Tuning a nanobody against a bacterial DUF721 domain-containing protein

An alanine, with only a methyl group for a side chain, sits among long, charged arginines and glutamates on a helix of our target, a bacterial DUF721 domain-containing protein. That helix, a nearby strand and the adjoining loops form the site for our binder, a nanobody.

The target sequence is: MRRMTPAKRYSRRRLERFVAEIVSLAKDLCPEAEIRVKIPGYEELDAWVEVVVADEMVEEVSDRLHERTSQIFDEENYWIGVHVVERSLRQKPKEQSE

The starting binder sequence is: QVQLQESGGGLVQPGGSLRLSCAASGRTSSSDLMSWFRQAPGKEREFVAVAFGSDGFTFYADSVQGRFTVSRDDAKNTVYLQMNSLKPEDTAVYYCAILRLDSNIFTPDYWGQGTQVTVSA

Modelled complex:
Amino acid sequence: MRRMTPAKRYSRRRLERFVAEIVSLAKDLCPEAEIRVKIPGYEELDAWVEVVVADEMVEEVSDRLHERTSQIFDEENYWIGVHVVERSLRQKPKEQSE
Amino acid sequence: QVQLQESGGGLVQPGGSLRLSCAASGRTSSSDLMSWFRQAPGKEREFVAVAFGSDGFTFYADSVQGRFTVSRDDAKNTVYLQMNSLKPEDTAVYYCAILRLDSNIFTPDYWGQGTQVTVSA
């Protein structure tokens, strides 16, 4: 559920700190994860984090990251979206040979 | 392009200390995640610690919290890992890594070649 805080003290540096935490957690869970970060995110999101992991890790990584982004939203009113994708269904744009 | 050069690994007794360094060459920024990973024999690579940003954000794996301290010197493009109260279970190859957070495309992590830390009597 989205929550508006009229006195939110928005800071790009503080947002980046939360994003760094999300990325660090993803790497803790799956060191081989490939990460893409977009700031600002899509639509009304403050940031968007896309995480590509081995297919068998998708559910665990997604659950864990969404748990943390929900806490960040509830406690700090920063809205970070996360999308965890299967490696077998995605290709890296920069490394694709064709 | 970023290249990473690690140093400081070695053999140490339980309870001892080591300080690892990782110098980055190439362009870096305060938005980079400068981090440490490790891999013990027969185990998967695991996250150890990260230093981020000019405000000194750090994040540690539970297994090293309170014993290891990560820091960075942006002027030297260097990240450090101070390892205190070392235990045999800290024996591993330690890898430095950098991930750029200011990219709107997938970027590969940049990795060092690793430095061996061995904790034994």
């Amino acid at each position: 559920m989205r929550r508006m805080t009229p006195a939110k003290r928005y800071s790009r540096r503080r947002l980046e700190r939360f994003v760094a935490e999300i990325v660090s957690l993803a790497k803790d869970l799956c060191p081989e994860a490939e990460i893409r970060v977009k700031i600002p995110g899509y639509e009304e999101l403050d940031a968007w984090v896309e995480v590509v992991v081995a297919d068998e890790m998708v559910e665990e990584v997604s659950d864990r990251l969404h748990e943390r982004t929900s806490q960040i939203f509830d406690e700090e009113n920063y809205w970070i979206g996360v999308h965890v994708v299967e490696r077998s269904l995605r290709q890296k744009p920069k490394e694709q040979s064709e | 392009q970023v290249q990473l050069q690690e140093s400081g690994g070695g053999l140490v007794q339980p309870g001892g200390s080591l300080r690892l360094s990782c110098a980055a060459s190439g362009r870096t920024s305060s938005s980079d995640l400068m981090s440490w990973f490790r891999q013990a024999p027969g185990k998967e690579r695991e996250f150890v610690a990260v230093a981020f940003g000019s405000d000194g954000f750090t994040f540690y794996a539970d297994s090293v919290q309170g014993r290891f301290t990560v820091s960075r010197d942006d002027a030297k493009n260097t990240v450090y890992l101070q390892m205190n109260s070392l235990k045999p279970e800290d024996t591993a190859v330690y890898y430095c890594a950098i991930l750029r957070l200011d990219s709107n495309i997938f970027t590969p992590d940049y990795w060092g070649q690793g430095t061996q830390v061995t904790v034994s009597a």

Every structure and outcome here is a computed prediction, and none is a laboratory measurement. Residues are numbered sequentially along each chain, not by an antibody scheme. CDR1, CDR2 and CDR3 are the binder's variable loops, and the framework is their scaffold. Each mutant is made from, and compared with, the baseline, meaning the best design so far.

1. Problem: Would the F59P+S103G mutant be predicted to bind more weakly than the baseline, or more strongly? Solution: Far more weakly, the prediction says. In the baseline, the binder's Phe59 in CDR2 rests on target Ser24, while its Ser103 in CDR3 grazes target Val37. The mutant has no reliable placement on the target. Proline removes a ring and restricts the backbone, while glycine loosens it, so either mutation could be responsible.

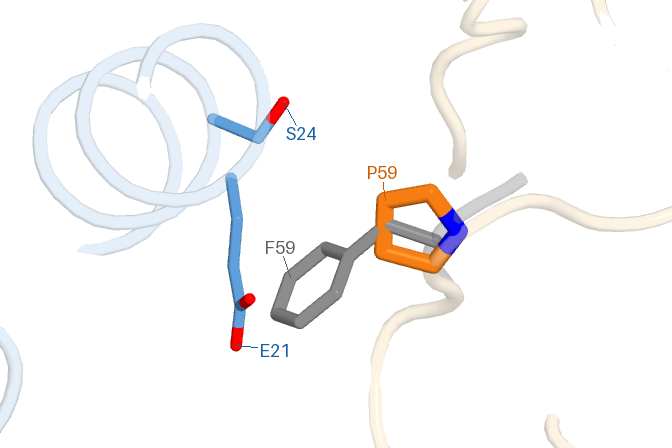
F59P overlaid on the baseline pose near target Glu21 and Ser24, with the old side chain gray, the new one orange and target residues blue. These views use one predicted model apiece and draw its polar contacts as dashes; a bond that most other predictions lack is treated as absent in the text.

2. Problem: Could F57L boost the predicted affinity? Solution: No, it is expected to reduce it sharply. The binder's Phe57, in CDR2, lies against target Arg17, Ala20 and Glu21, and with leucine no convincing complex emerges. Ala20 is the alanine we began with. Its small size plausibly leaves room for a flat ring between longer side chains, a space that branched leucine may fill poorly.

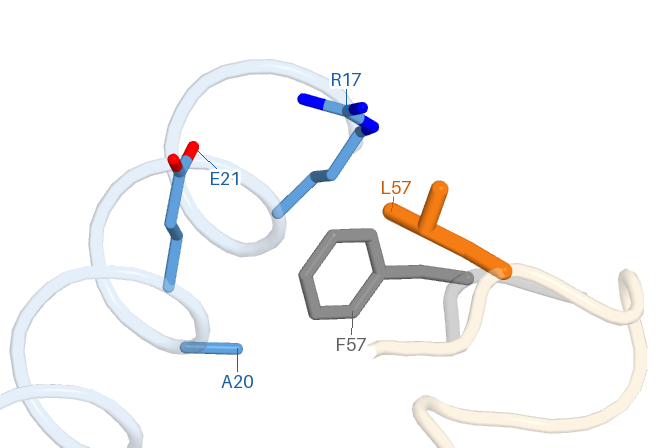
F57L overlaid on the baseline pose, with target Arg17, Ala20 and Glu21.

3. Problem: After F57D, is the binder expected to attach better than before? Solution: No, it is predicted to attach far less well. The ring covering target Arg17, Ala20 and Glu21 is gone, and the binder's position becomes uncertain. Aspartate could in principle pair with the arginine, but it offers little nonpolar surface and may be repelled by the glutamate.

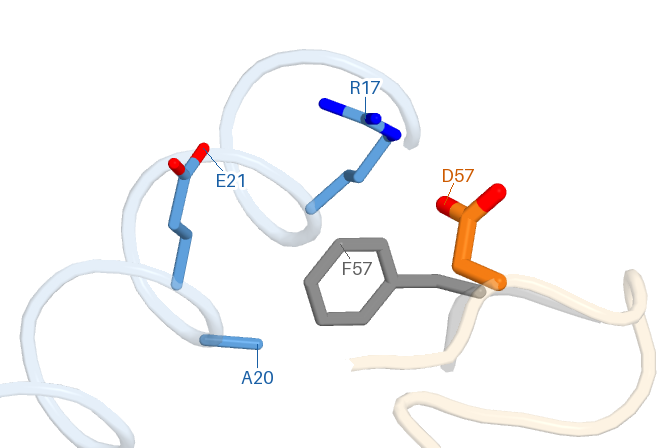
F57D superimposed on the baseline pose beside target Arg17, Ala20 and Glu21.

4. Problem: Does P108Y hurt or help predicted binding? Solution: It helps in the prediction, and this mutant becomes the baseline. Neither proline nor tyrosine at this CDR3 position keeps a steady contact with the target. Elsewhere, binder Phe59 gains packing against target Leu25, while binder Phe106 leaves target Glu50. Replacing proline may let the loop settle differently, but the contacts do not clearly explain the gain.

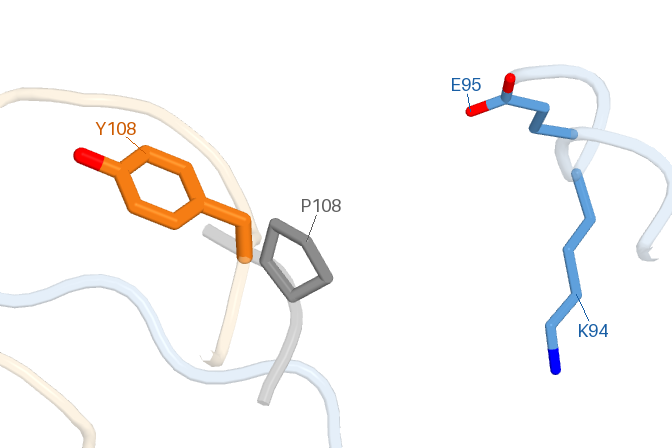
P108Y, shown with target Lys94 and Glu95.

5. Problem: Is there any predicted binding penalty from N104L? Solution: Yes, a penalty is expected, so Asn104 stays. This binder residue in CDR3 brushes target Val37, Lys38 and Ile39, whereas leucine brushes only Val37. Binder Ile105 gains contact with target Arg36, evidently without compensating. A polar side chain may suit this lightly engaged spot better, though such faint contacts prove little.

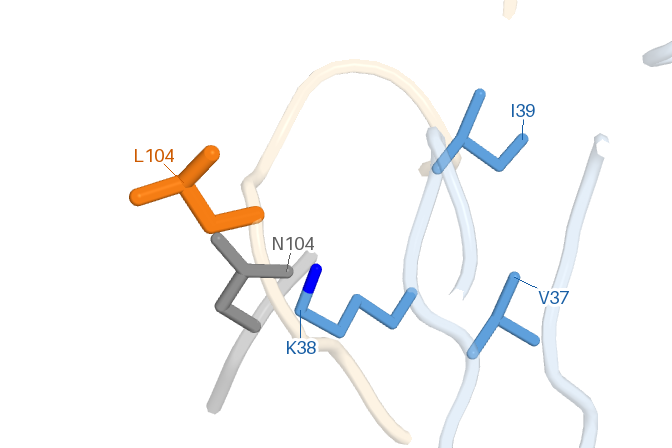
N104L beside target Val37, Lys38 and Ile39.

6. Problem: Would modelled binding be weaker or stronger with L101N? Solution: Much weaker, by the prediction. The binder's Leu101, in CDR3, sits against target Glu16, Val19 and Ala20, and the asparagine mutant cannot be placed with confidence. The two side chains are similar in size, which suggests that the trouble is a polar amide on a largely nonpolar patch.

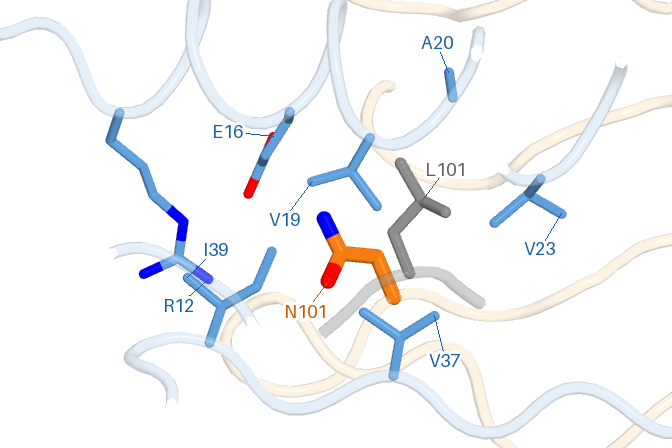
L101N overlaid on the baseline pose, with target residues including Glu16, Val19, Ala20 and Val23.

7. Problem: Could F52Y+F57Y raise the computed affinity? Solution: No, computed affinity falls steeply. In CDR2, binder Phe52 covers target Glu16, Arg17 and Ala20. Tyr52 keeps the first two and adds a hydrogen bond to Glu16, while binder Tyr57 keeps only target Arg17. Among other shifts, both rings and binder Leu101 lose target Ala20. The added hydroxyls may push the rings off that alanine, but we cannot single out either mutation.

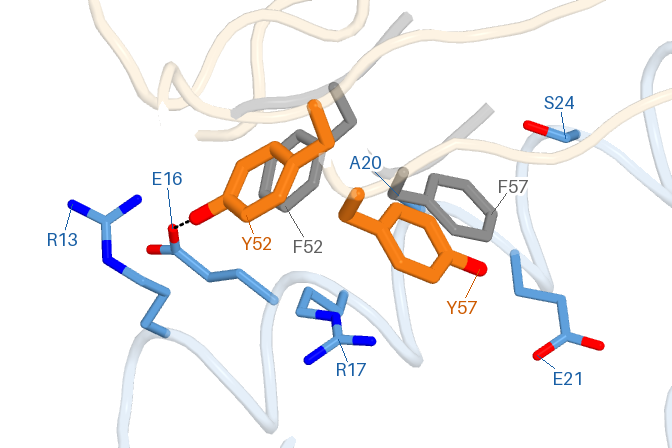
F52Y+F57Y, with target residues including Glu16, Arg17, Ala20 and Glu21.

8. Problem: With S31Y, does the modelled binder hold the target better? Solution: No, its predicted hold is far poorer. The binder's Ser31, in CDR1, forms a hydrogen bond with target Glu16, whereas the mutant finds no dependable pose. Tyrosine also has a hydroxyl, but carries it at the end of a bulky ring, probably too far out to make the same bond.

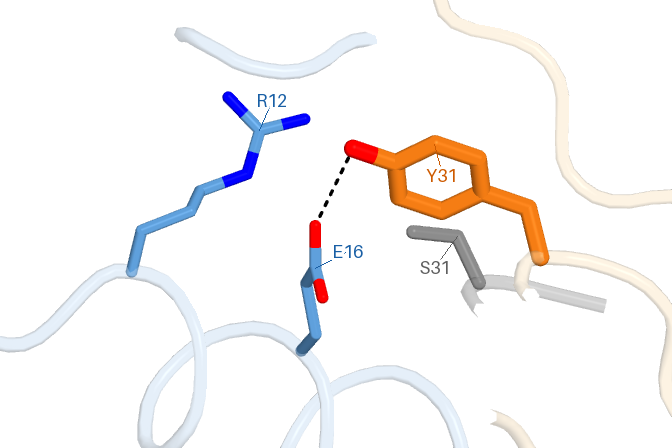
S31Y, shown with target Arg12 and Glu16.

9. Problem: Is G56Y+L101I expected to hurt binding or help it? Solution: It is expected to help, and both mutations join the baseline. Binder Gly56, in CDR2, has no lasting target contact, but Tyr56 lies against target Arg13 and Arg17, and aromatic rings generally pair well with arginine. Binder Ile101 meets target Glu16, Val19 and Ala20, as leucine does. A backbone hydrogen bond also appears between binder Thr107 and target Ile35. This mutant alone cannot divide the credit.

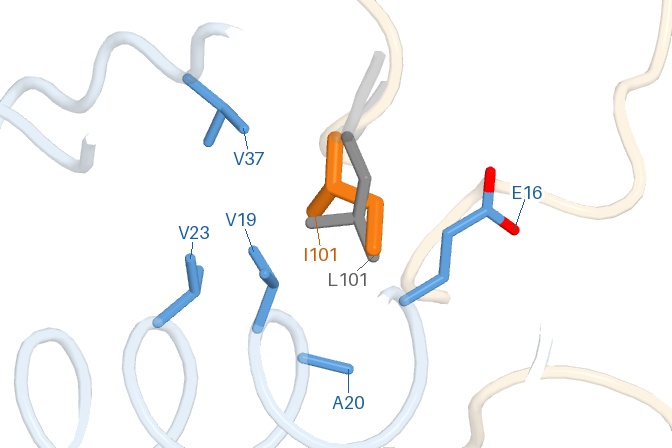
L101I among target Glu16, Val19, Ala20, Val23 and Val37.

10. Problem: Does F57A+S103E carry any computed binding penalty? Solution: Yes, a large one is predicted. Alanine strips away the binder's ring over target Arg17, Ala20 and Glu21, and glutamate replaces a serine that only skims target Val37 and Lys38. No trustworthy pose remains. The earlier Phe57 mutants make the lost ring a likely cause, although S103E may contribute.

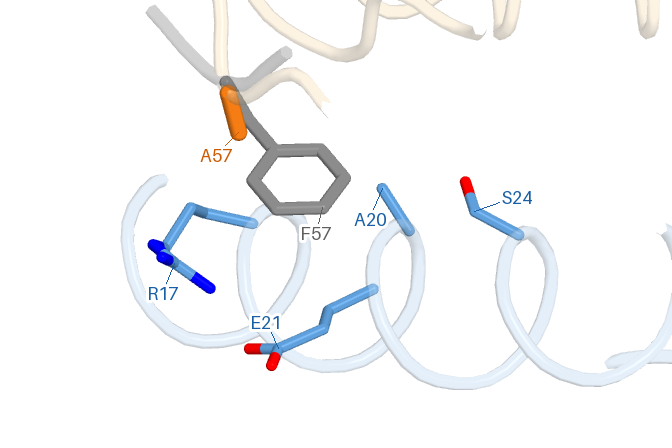
F57A overlaid on the baseline pose, with target Arg17, Ala20, Glu21 and Ser24.

11. Problem: Should we expect the Y56W mutant to bind more weakly or more strongly? Solution: More weakly, according to the prediction, so Tyr56 stays. The binder's tyrosine reaches both target Arg13 and Arg17, while tryptophan keeps only Arg13. The larger ring system perhaps cannot adopt an angle that serves both arginines.

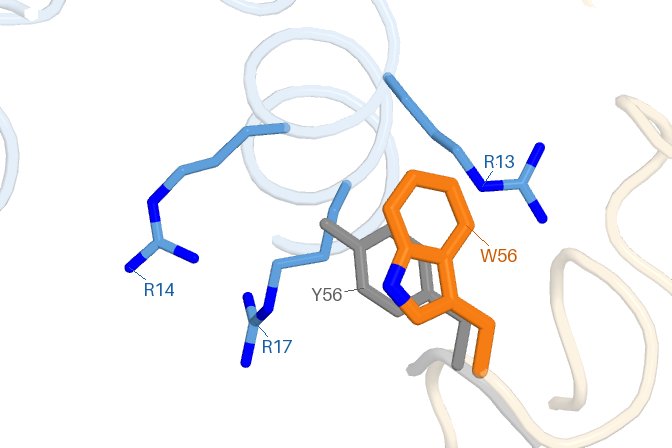
Y56W beside target Arg13, Arg14 and Arg17.

12. Problem: Could I101L improve the predicted affinity? Solution: No, it is expected to stay about level, and the baseline keeps Ile101. The binder's isoleucine presses on target Glu16, Val19 and Ala20, while leucine only lightly meets these, Val23 and Val37. The backbone bond from binder Thr107 to target Ile35 disappears at little apparent cost. Either nonpolar side chain seems to serve, which points to Tyr56 as the source of the gain in mutant 9.

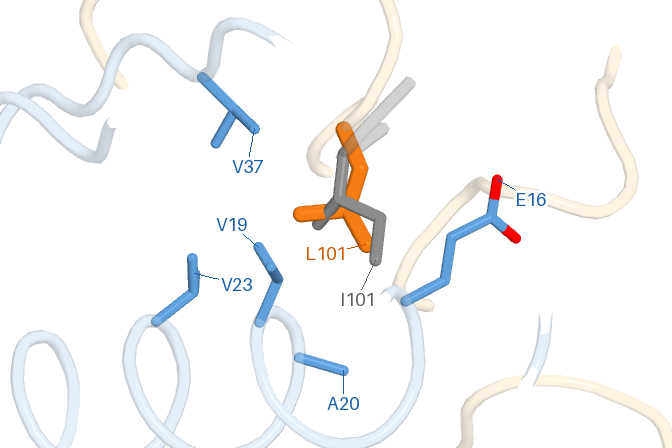
I101L among target Glu16, Val19, Ala20, Val23 and Val37.

13. Problem: After F57N, is the binder predicted to attach more firmly? Solution: No, its computed attachment is much weaker. Binder Phe57 still spans target Arg17, Ala20 and Glu21 in the baseline, and asparagine leaves the complex without a credible arrangement. Since asparagine is neutral, charge alone probably does not explain the earlier aspartate result. The missing ring is the common factor.

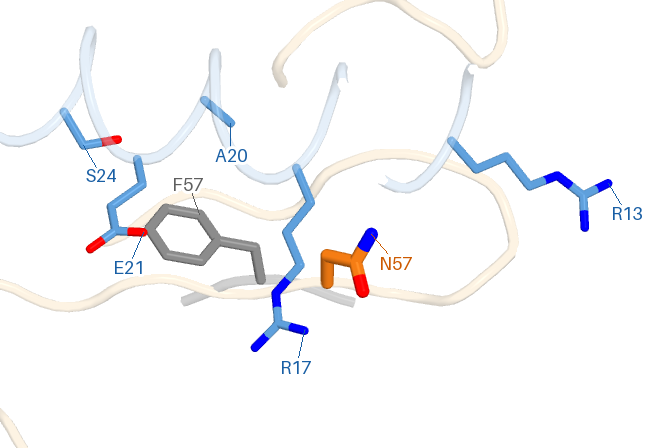
F57N superimposed on the baseline pose, with target residues including Arg17, Ala20 and Glu21.

14. Problem: Does D109E hurt or help modelled binding? Solution: It is predicted to help, and Glu109 enters the baseline. Both acids at this CDR3 position form a salt bridge with target Lys27. With glutamate, binder Leu99 also packs against that lysine, although binder Thr107 loses its backbone bond to target Ile35. The extra methylene may let the charges meet in a more comfortable geometry.

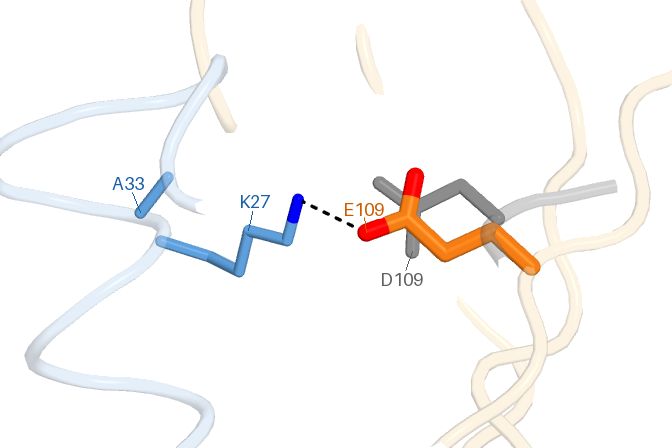
D109E, shown with target Lys27 and Ala33.

15. Problem: Is any binding penalty expected from Y56G+E109D? Solution: Yes, the predicted penalty is severe. Glycine gives up the binder's packing on target Arg13 and Arg17, while aspartate retains the salt bridge to target Lys27. Target Arg13 also loses a backbone hydrogen bond with binder Ser30 and contact with binder Phe52. Both mutations reverse earlier gains, so they probably share the cost.

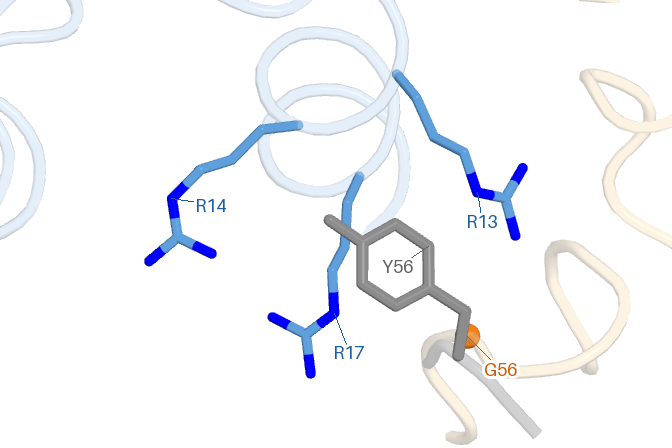
Y56G beside target Arg13, Arg14 and Arg17.

16. Problem: Would F57M make computed binding weaker or stronger? Solution: Far weaker is the prediction. Once methionine replaces the binder's ring over target Arg17, Ala20 and Glu21, no reliable complex is found. Methionine is sizeable, flexible and nonpolar, so greasiness alone seems insufficient here. The flat shape of phenylalanine probably matters.

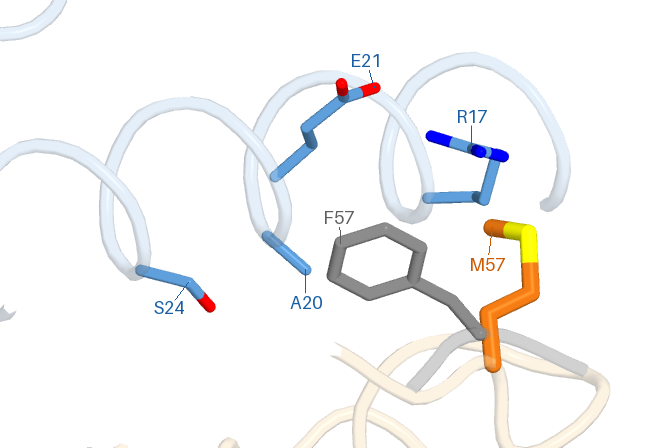
F57M overlaid on the baseline pose, with target Arg17, Ala20, Glu21 and Ser24.

17. Problem: Could Y56G+L99A boost the expected affinity? Solution: No, it is predicted to reduce it, and the baseline stands. Binder Tyr56 contacts target Arg13 and Arg17, and binder Leu99, in CDR3, contacts target Lys27, but neither small replacement keeps a steady contact. The binder shifts, with its Ser30, Leu33 and Phe37 losing target Arg13, Val23 and Lys27, respectively. Its Asn104 gains a backbone hydrogen bond to target Val37, but its Asp62 nears the like-charged target Asp28. Lost packing plausibly outweighs the new contacts, though the two mutations' shares are unknown.

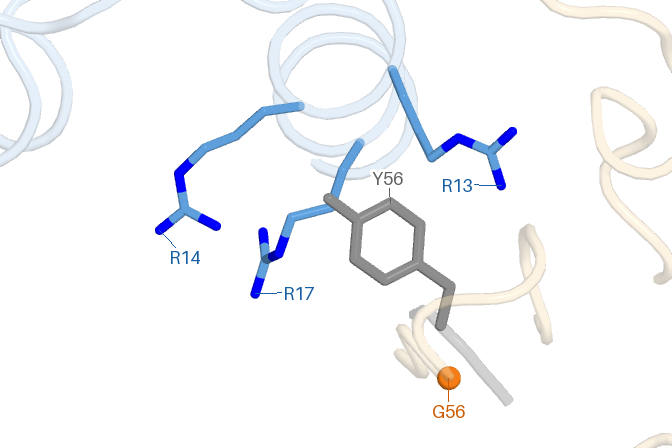
Y56G in this mutant, with target Arg13, Arg14 and Arg17.

The best design overall is mutant 14, which carries G56Y+L101I+P108Y+D109E. It has a confidently modelled interface and is predicted to bind far better than the starting nanobody.

Its sequence is: QVQLQESGGGLVQPGGSLRLSCAASGRTSSSDLMSWFRQAPGKEREFVAVAFGSDYFTFYADSVQGRFTVSRDDAKNTVYLQMNSLKPEDTAVYYCAILRIDSNIFTYEYWGQGTQVTVSA

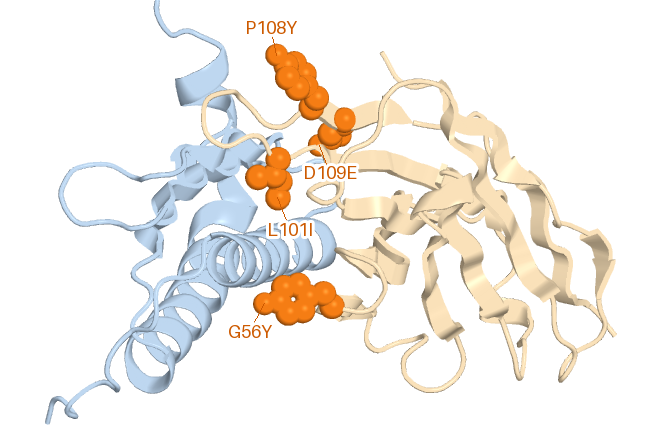
The whole final complex, with the target pale blue, the binder pale orange and side chains that differ from the start as orange spheres.

For this target, the predictions favor aromatic cover over the helix around target Arg17 and Ala20. Binder Phe57 is the clearest case, since every mutant that replaces it fares far worse. Binder Phe52 shares that patch, and tyrosine at binder position 56 spans target Arg13 and Arg17, outperforming tryptophan and apparently glycine. Nearby, the favored binder residues are a small serine at 31, bonded to target Glu16, and isoleucine or leucine at 101, near target Val19.

Farther along the helix, the predictions prefer glutamate to aspartate at binder position 109, opposite target Lys27, with binder Leu99 and the framework's Phe37 and Phe47 packed around the same lysine. Binder Phe59 covers target Ser24, Leu25 and Asp28, and binder Phe106 meets target Arg36, though none of these packing residues is tested alone. Tyrosine is favored over proline at binder position 108, for reasons the contacts leave open.

The predictions argue against a polar residue at binder position 101, a bulky ring at 31, leucine at 104, and tyrosines at 52 and 57 together. Above all, they favor keeping a plain phenylalanine ring at binder position 57, against the target's small alanine.